# A nanobody against an ArsR-type helix-turn-helix protein

The binder covers a patch of a bacterial HTH ArsR-type domain-containing protein: two strands and the turn between them, a nearby acidic loop, and adjoining helical residues. All structures and binding outcomes here come from computation, not experiment.

Target sequence: MTDKPLSADELVEALKALANPVRMQIVEWLRDQEGEFAEYEPIADRTEVGVCISHLKAKSGLAQSTVSSYMSTLERAGLVHSTRVGKWTHFKLDEERMKAVADAVSGR

Starting nanobody sequence: QVQLVESGGGLVQPGGRLRLSCAASGFTFSLYVMQWYRQSPGTERELVAAIGLRGRETDYGDSVKGRFTISRDNAKTTVYLEMNSLKPEDTATYYCSAATPREEYWGRGTQVTVSS

Co-folded model of the target and the binder:
Amino acid sequence: MTDKPLSADELVEALKALANPVRMQIVEWLRDQEGEFAEYEPIADRTEVGVCISHLKAKSGLAQSTVSSYMSTLERAGLVHSTRVGKWTHFKLDEERMKAVADAVSGR
Amino acid sequence: QVQLVESGGGLVQPGGRLRLSCAASGFTFSLYVMQWYRQSPGTERELVAAIGLRGRETDYGDSVKGRFTISRDNAKTTVYLEMNSLKPEDTATYYCSAATPREEYWGRGTQVTVSS
Repeated sequence: MTDKPLSADELVEALKALANPVRMQIVEWLRDQEGEFAEYEPIADRTEVGVCISHLKAKSGLAQSTVSSYMSTLERAGLVHSTRVGKWTHFKLDEERMKAVADAVSGR
Repeated sequence: QVQLVESGGGLVQPGGRLRLSCAASGFTFSLYVMQWYRQSPGTERELVAAIGLRGRETDYGDSVKGRFTISRDNAKTTVYLEMNSLKPEDTATYYCSAATPREEYWGRGTQVTVSS
């Protein structure tokens, strides 16, 4: 099936969001959240909501404000989606969006 | 008919202890993050403690760390707050909260008064 193409603006925003080594690392972790976050006890069902921001902070070693800023940048680009469960905010990678970005870059 | 019923509040002297309970019904308790919030007159509601689905991940407000302990019993559909070394500043209405990504329920609260 042919993927729906991104607009030029959407593609540029996604590429800008990925143009940071740490944000790219976070995306790579979220591709394999089961393996990469195995050492952290899930607060809620990760298959539904993704990884808690506190675990992203712990794994990255970043300050809270930096993790929050990076996740906001990724979310504005549509690459992750946030979900709140009580006090805890979770982030899940948008696999379809990531595929669409890759296809657009490669000309597929 | 979702219900969250807090109990165990009351009047206590500084340095005292209380155990709050929140009995839950009308939903699948084990699928909900459970929380305790409190509010004093003239202030905003603040997080006291939170506990994940399996009871292992917890978090606490800075002012209660080391003095309060949240726990849950999924078989009894109840969440608890053990409060030790109580201070006048802990005087508030304490609310139980149950949350999923789509829903959040609140109890009516129980009063805790620490009189010095």

Numbering runs sequentially along each chain, not by an antibody scheme. Every replacement is in the binder, and each candidate is built on and compared with the best design so far.

## Q35K and R56D

Do Q35K and R56D compromise recognition of the target?

Result: Yes, predicted recognition is badly compromised, and no reliable pose emerges. Q35 in CDR1 touches target G86 and hydrogen-bonds to the K87 backbone, while R56 in CDR2 forms a salt bridge with target E41. Both replacements bring like charges together, so either could be responsible.

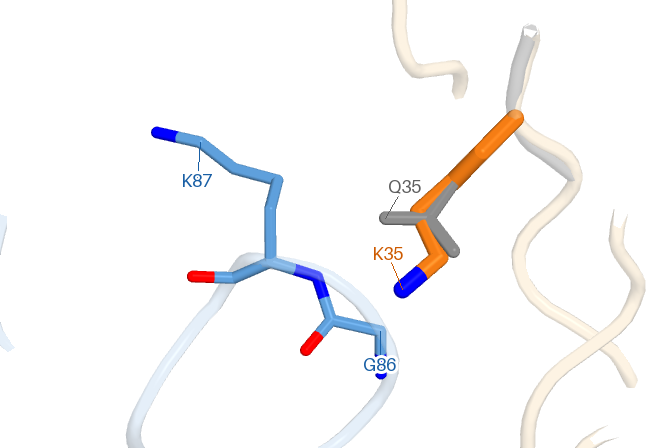
Q35K overlaid on the earlier pose near G86 and K87, with the old side chain gray, the new one orange and target residues blue. Dashes in these pictures mark polar contacts in a single prediction; a bond that most other predictions lack is treated as absent in the text.

## A99I

Would you keep the A99I candidate or drop it?

Result: Drop it; predicted binding suffers greatly. A99 in CDR3 only grazes target V85 and G86, and the isoleucine version cannot be placed confidently. Branching next to the backbone may fit poorly here.

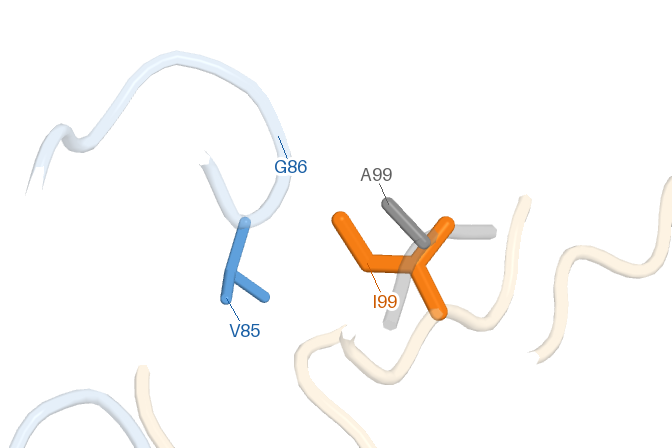
A99I near target V85 and G86.

## E57M and P101F

Do E57M and P101F reduce affinity for the target?

Result: Yes, they sharply reduce predicted affinity. In CDR2, M57 keeps target I43 but loses E41. In CDR3, F101 keeps target V49 and trades T83 and V85 for E48. Binder L53 also loses its backbone hydrogen bond with target I43. Neither replacement can be blamed alone.

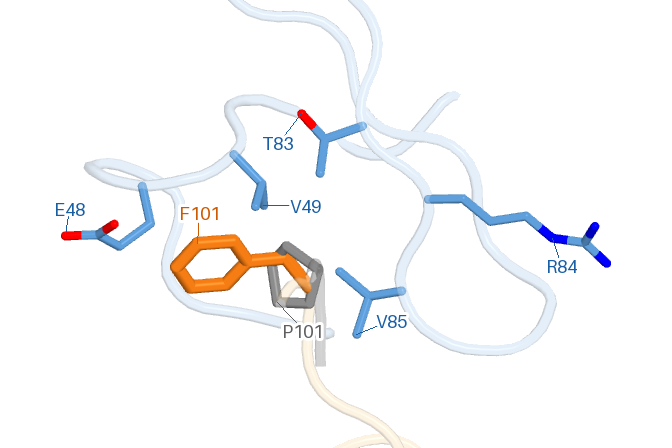
P101F near target E48, V49, T83 and V85.

## G52I

Does G52I make the binder bind better?

Result: No, it is predicted to bind worse. Isoleucine in CDR2 turns glancing contact with target I43 and W88 into packing against both and E41. However, binder L53 loses its backbone bond to I43 and its contact with A44, and binder E57 loses I43. The bulk probably displaces the loop.

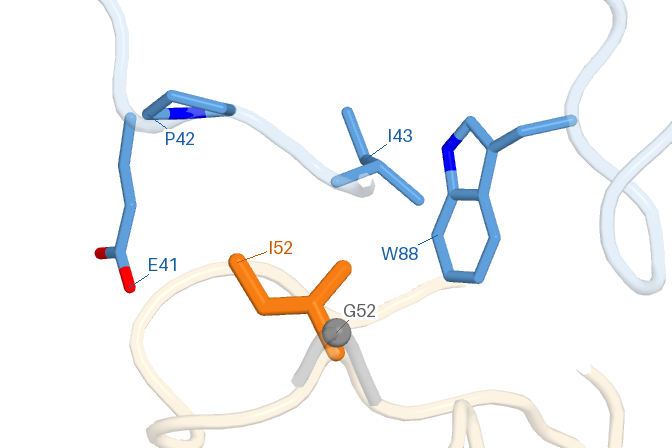
G52I near target E41, I43 and W88.

## P101V

Is the P101V candidate better, worse or a tie?

Result: Worse, by prediction. Valine retains target V49 and T83 but loses V85. Proline's compact ring seems to fit among all three, and may also stiffen CDR3.

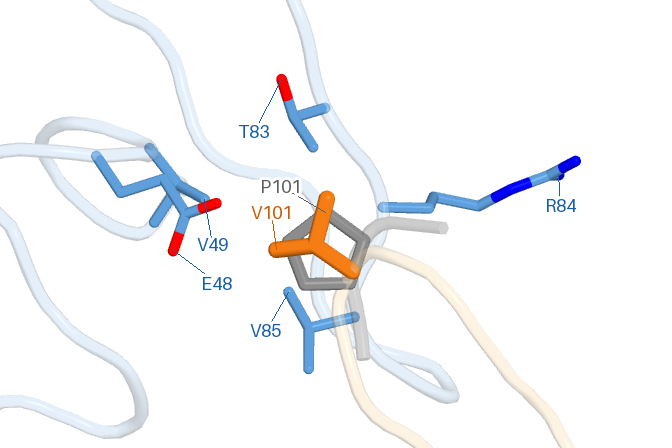
P101V near target V49, T83 and V85.

## T58Q

Does T58Q compromise recognition?

Result: No, predicted recognition is essentially unaffected. Both residues at this CDR2 position only brush target W88, leaving little to gain or lose. The best design so far keeps T58.

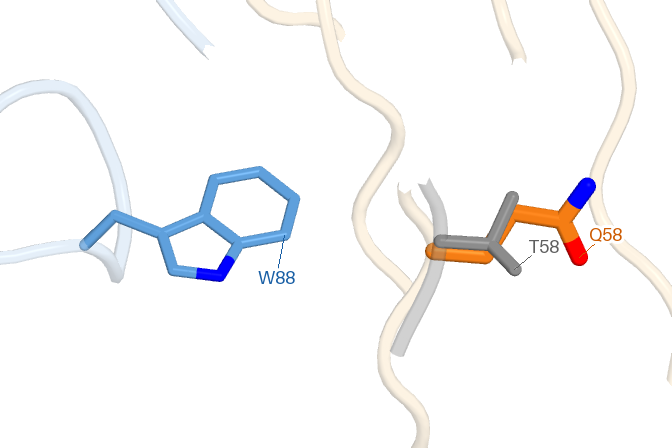
T58Q near target W88.

## A50V and R54K

Would you keep or drop the candidate with A50V and R54K?

Result: Drop it; modelled binding suffers. Both lie in CDR2. K54 preserves the salt bridge to target E41, while V50 keeps target W88 but loses K87. That points tentatively to the larger valine, though neither replacement is tried alone.

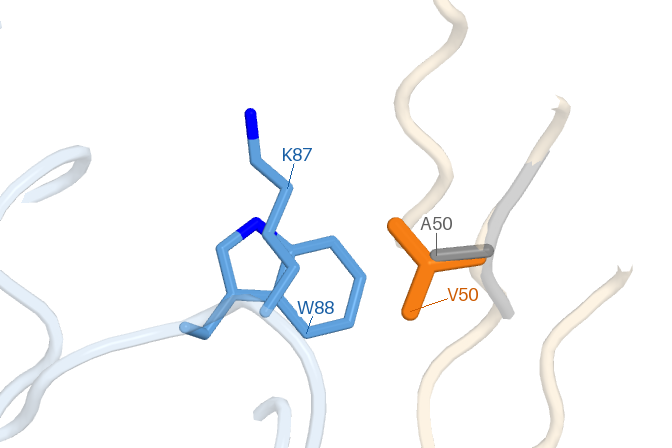
A50V near target K87 and W88.

## I51W

Does I51W reduce affinity?

Result: Yes, it reduces predicted affinity. This CDR2 position still only skims target W88, and binder R56 stops packing against target E41. The large ring may disturb the loop without adding useful contact.

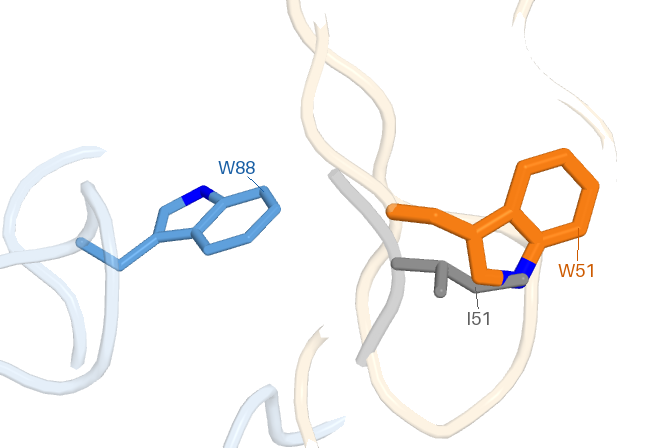
I51W near target W88.

## R54G

Does R54G make the binder bind better?

Result: Yes, predicted binding goes up, and R54G is carried forward. Position 54 gives up its packing and salt bridge with target E41, but binder R56 gains a backbone hydrogen bond to that residue. Glycine may let CDR2 settle closer, outweighing an exposed charge pair.

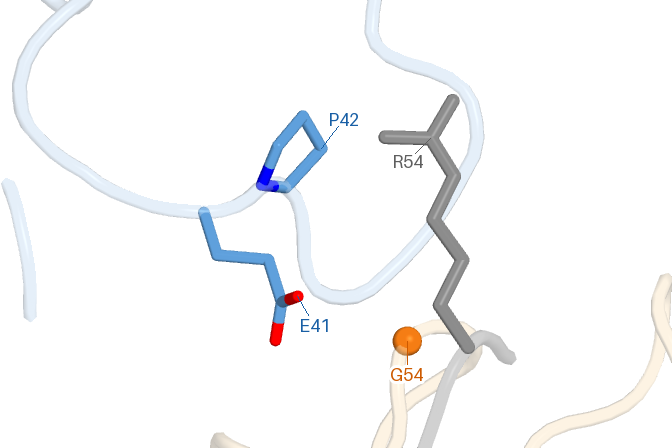
R54G near target E41 and P42.

## R56K

Is the R56K candidate better, worse or a tie?

Result: A predicted tie, so R56 stays. Lysine loses the salt bridge to target E41 but keeps the packing and backbone hydrogen bond, suggesting that the bridge contributes little.

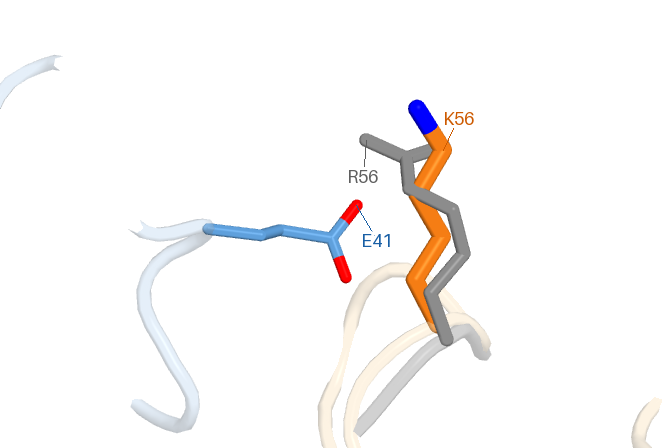
R56K near target E41.

## E57Y and R102Y

Do E57Y and R102Y compromise recognition?

Result: Yes, computed recognition is severely compromised. Y57 adds packing with target Y40 and H55 but loses glutamate's hydrogen bond to H55. In CDR3, Y102 exchanges a salt bridge with target E48 for a hydrogen bond and packing. Binder G54 and G55 gain backbone bonds to target E41, so more contacts need not help. Losing either charged side chain could explain the drop.

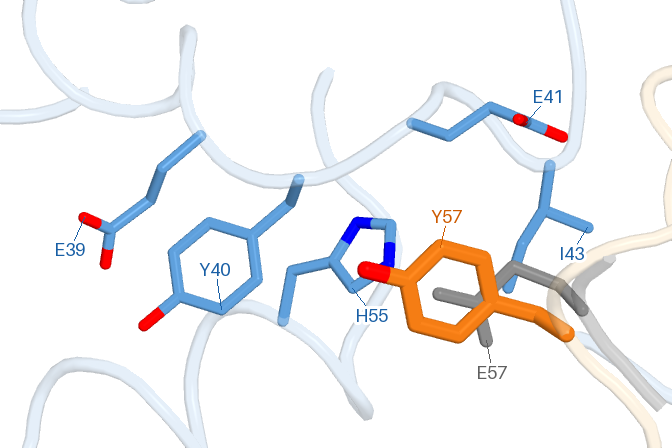
E57Y near target Y40, E41, I43 and H55.

## L53I

Would you keep the L53I candidate or drop it?

Result: Keep it; predicted binding improves. Isoleucine preserves the backbone bond with target I43 and the contact with A44, and adds packing against I43. Binder V33 in CDR1 now reaches I43 too, suggesting a snugger hydrophobic cluster.

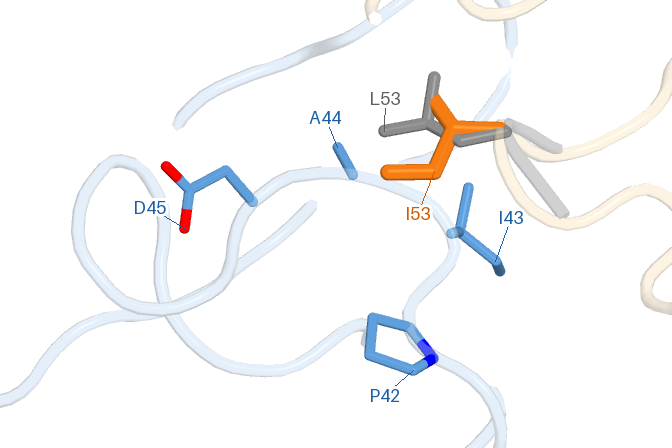
L53I near target I43 and A44.

## T58F

Does T58F reduce affinity?

Result: Yes, expected affinity falls. Phenylalanine, like threonine, makes only marginal contact with target W88, so the contacts do not explain the loss.

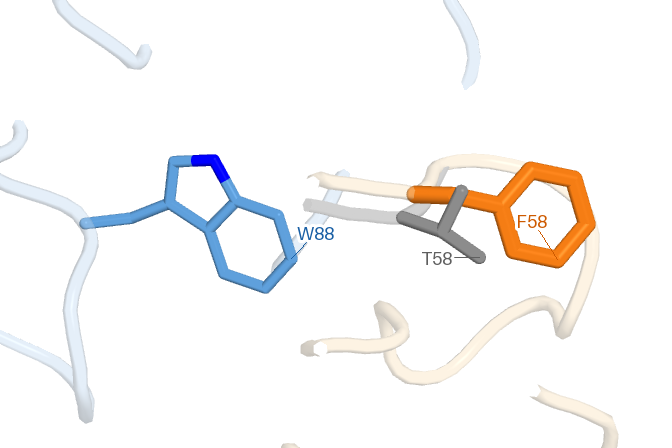
T58F near target W88.

## Q35Y and G55H

Do Q35Y and G55H make the binder bind better?

Result: No, it is predicted to bind far worse, with no trustworthy pose. Tyrosine may crowd the target's G86–K87 turn, where glutamine makes its hydrogen bond. Binder G55 in CDR2 hardly contacts target E41, but the loop may need its flexibility. The two effects cannot be separated.

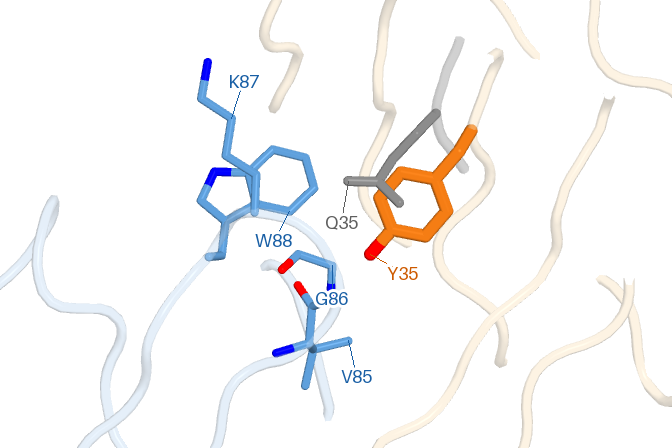
Q35Y near target G86 and K87.

## I51T and A99Y

Is the candidate with I51T and A99Y better, worse or a tie?

Result: Better, by prediction, and both are carried forward. T51 remains at the fringe of target W88, while Y99 packs against target V85 and G86, which alanine only grazes. A flat ring may lie along this turn as branched isoleucine cannot, although I51T could share the credit.

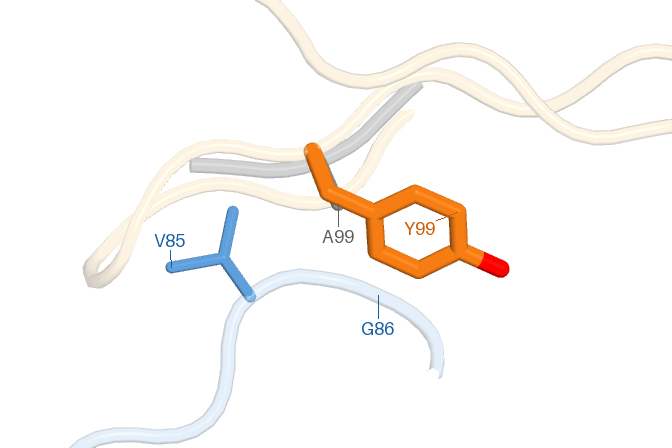
A99Y near target V85 and G86.

## I53L and T100G

Do I53L and T100G compromise recognition?

Result: Yes, predicted recognition is heavily compromised, and the pose becomes uncertain. I53L undoes the replacement that added packing against target I43. T100 scarcely touches target V85, but glycine may loosen CDR3. Earlier designs dock with L53, which casts suspicion on T100G without isolating it.

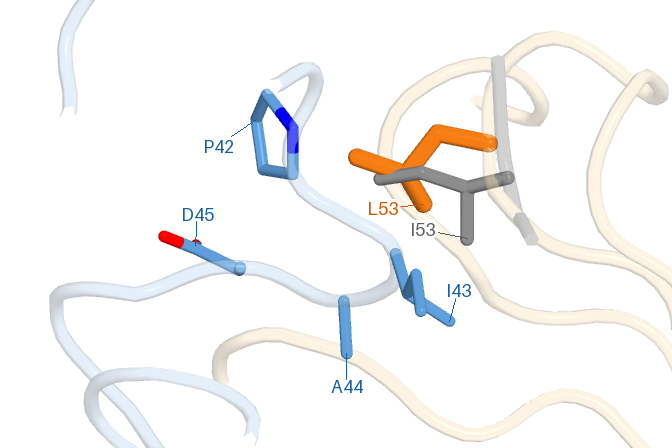
I53L near target I43 and A44.

## What this target wants from a binder

The best design overall carries I51T, L53I, R54G and A99Y. It is predicted to bind far better than the start, with a confidently modelled interface.

Final sequence: QVQLVESGGGLVQPGGRLRLSCAASGFTFSLYVMQWYRQSPGTERELVAATGIGGRETDYGDSVKGRFTISRDNAKTTVYLEMNSLKPEDTATYYCSAYTPREEYWGRGTQVTVSS

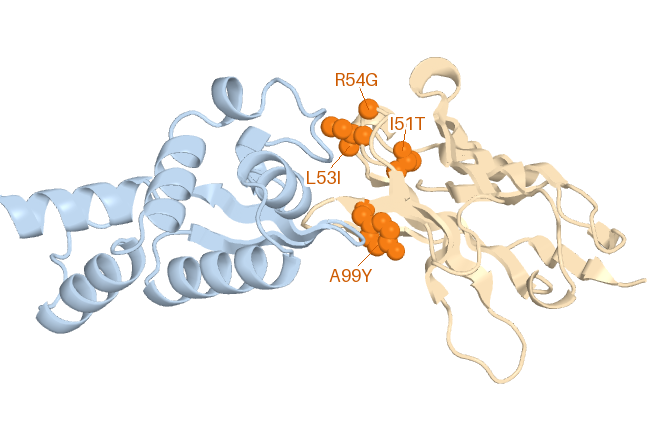
The final complex, with the target pale blue, the binder pale orange and changed side chains as orange spheres.

Along the target's acidic loop, the predictions favor close backbone contact. Binder I53 hydrogen-bonds to target I43 and packs against it alongside binder V33. Glycine suits binder positions 52 and 54, and either arginine or lysine serves at 56, against target E41.

At the target's strands and turn, they favor keeping binder Q35 for the K87 backbone, small A50 against K87 and W88, and P101 among V49, T83 and V85. Binder Y99 covers target V85 and G86, though its benefit is seen only together with T51.

The final model also pairs binder D59 with target K87, binder E57 with target H55, and binder R102 with target E48; none of these side chains is tested alone.

The predictions disfavor isoleucine at binder positions 52 and 99, large aromatics at the peripheral positions 51 and 58, and added contacts that cost the backbone bond to target I43.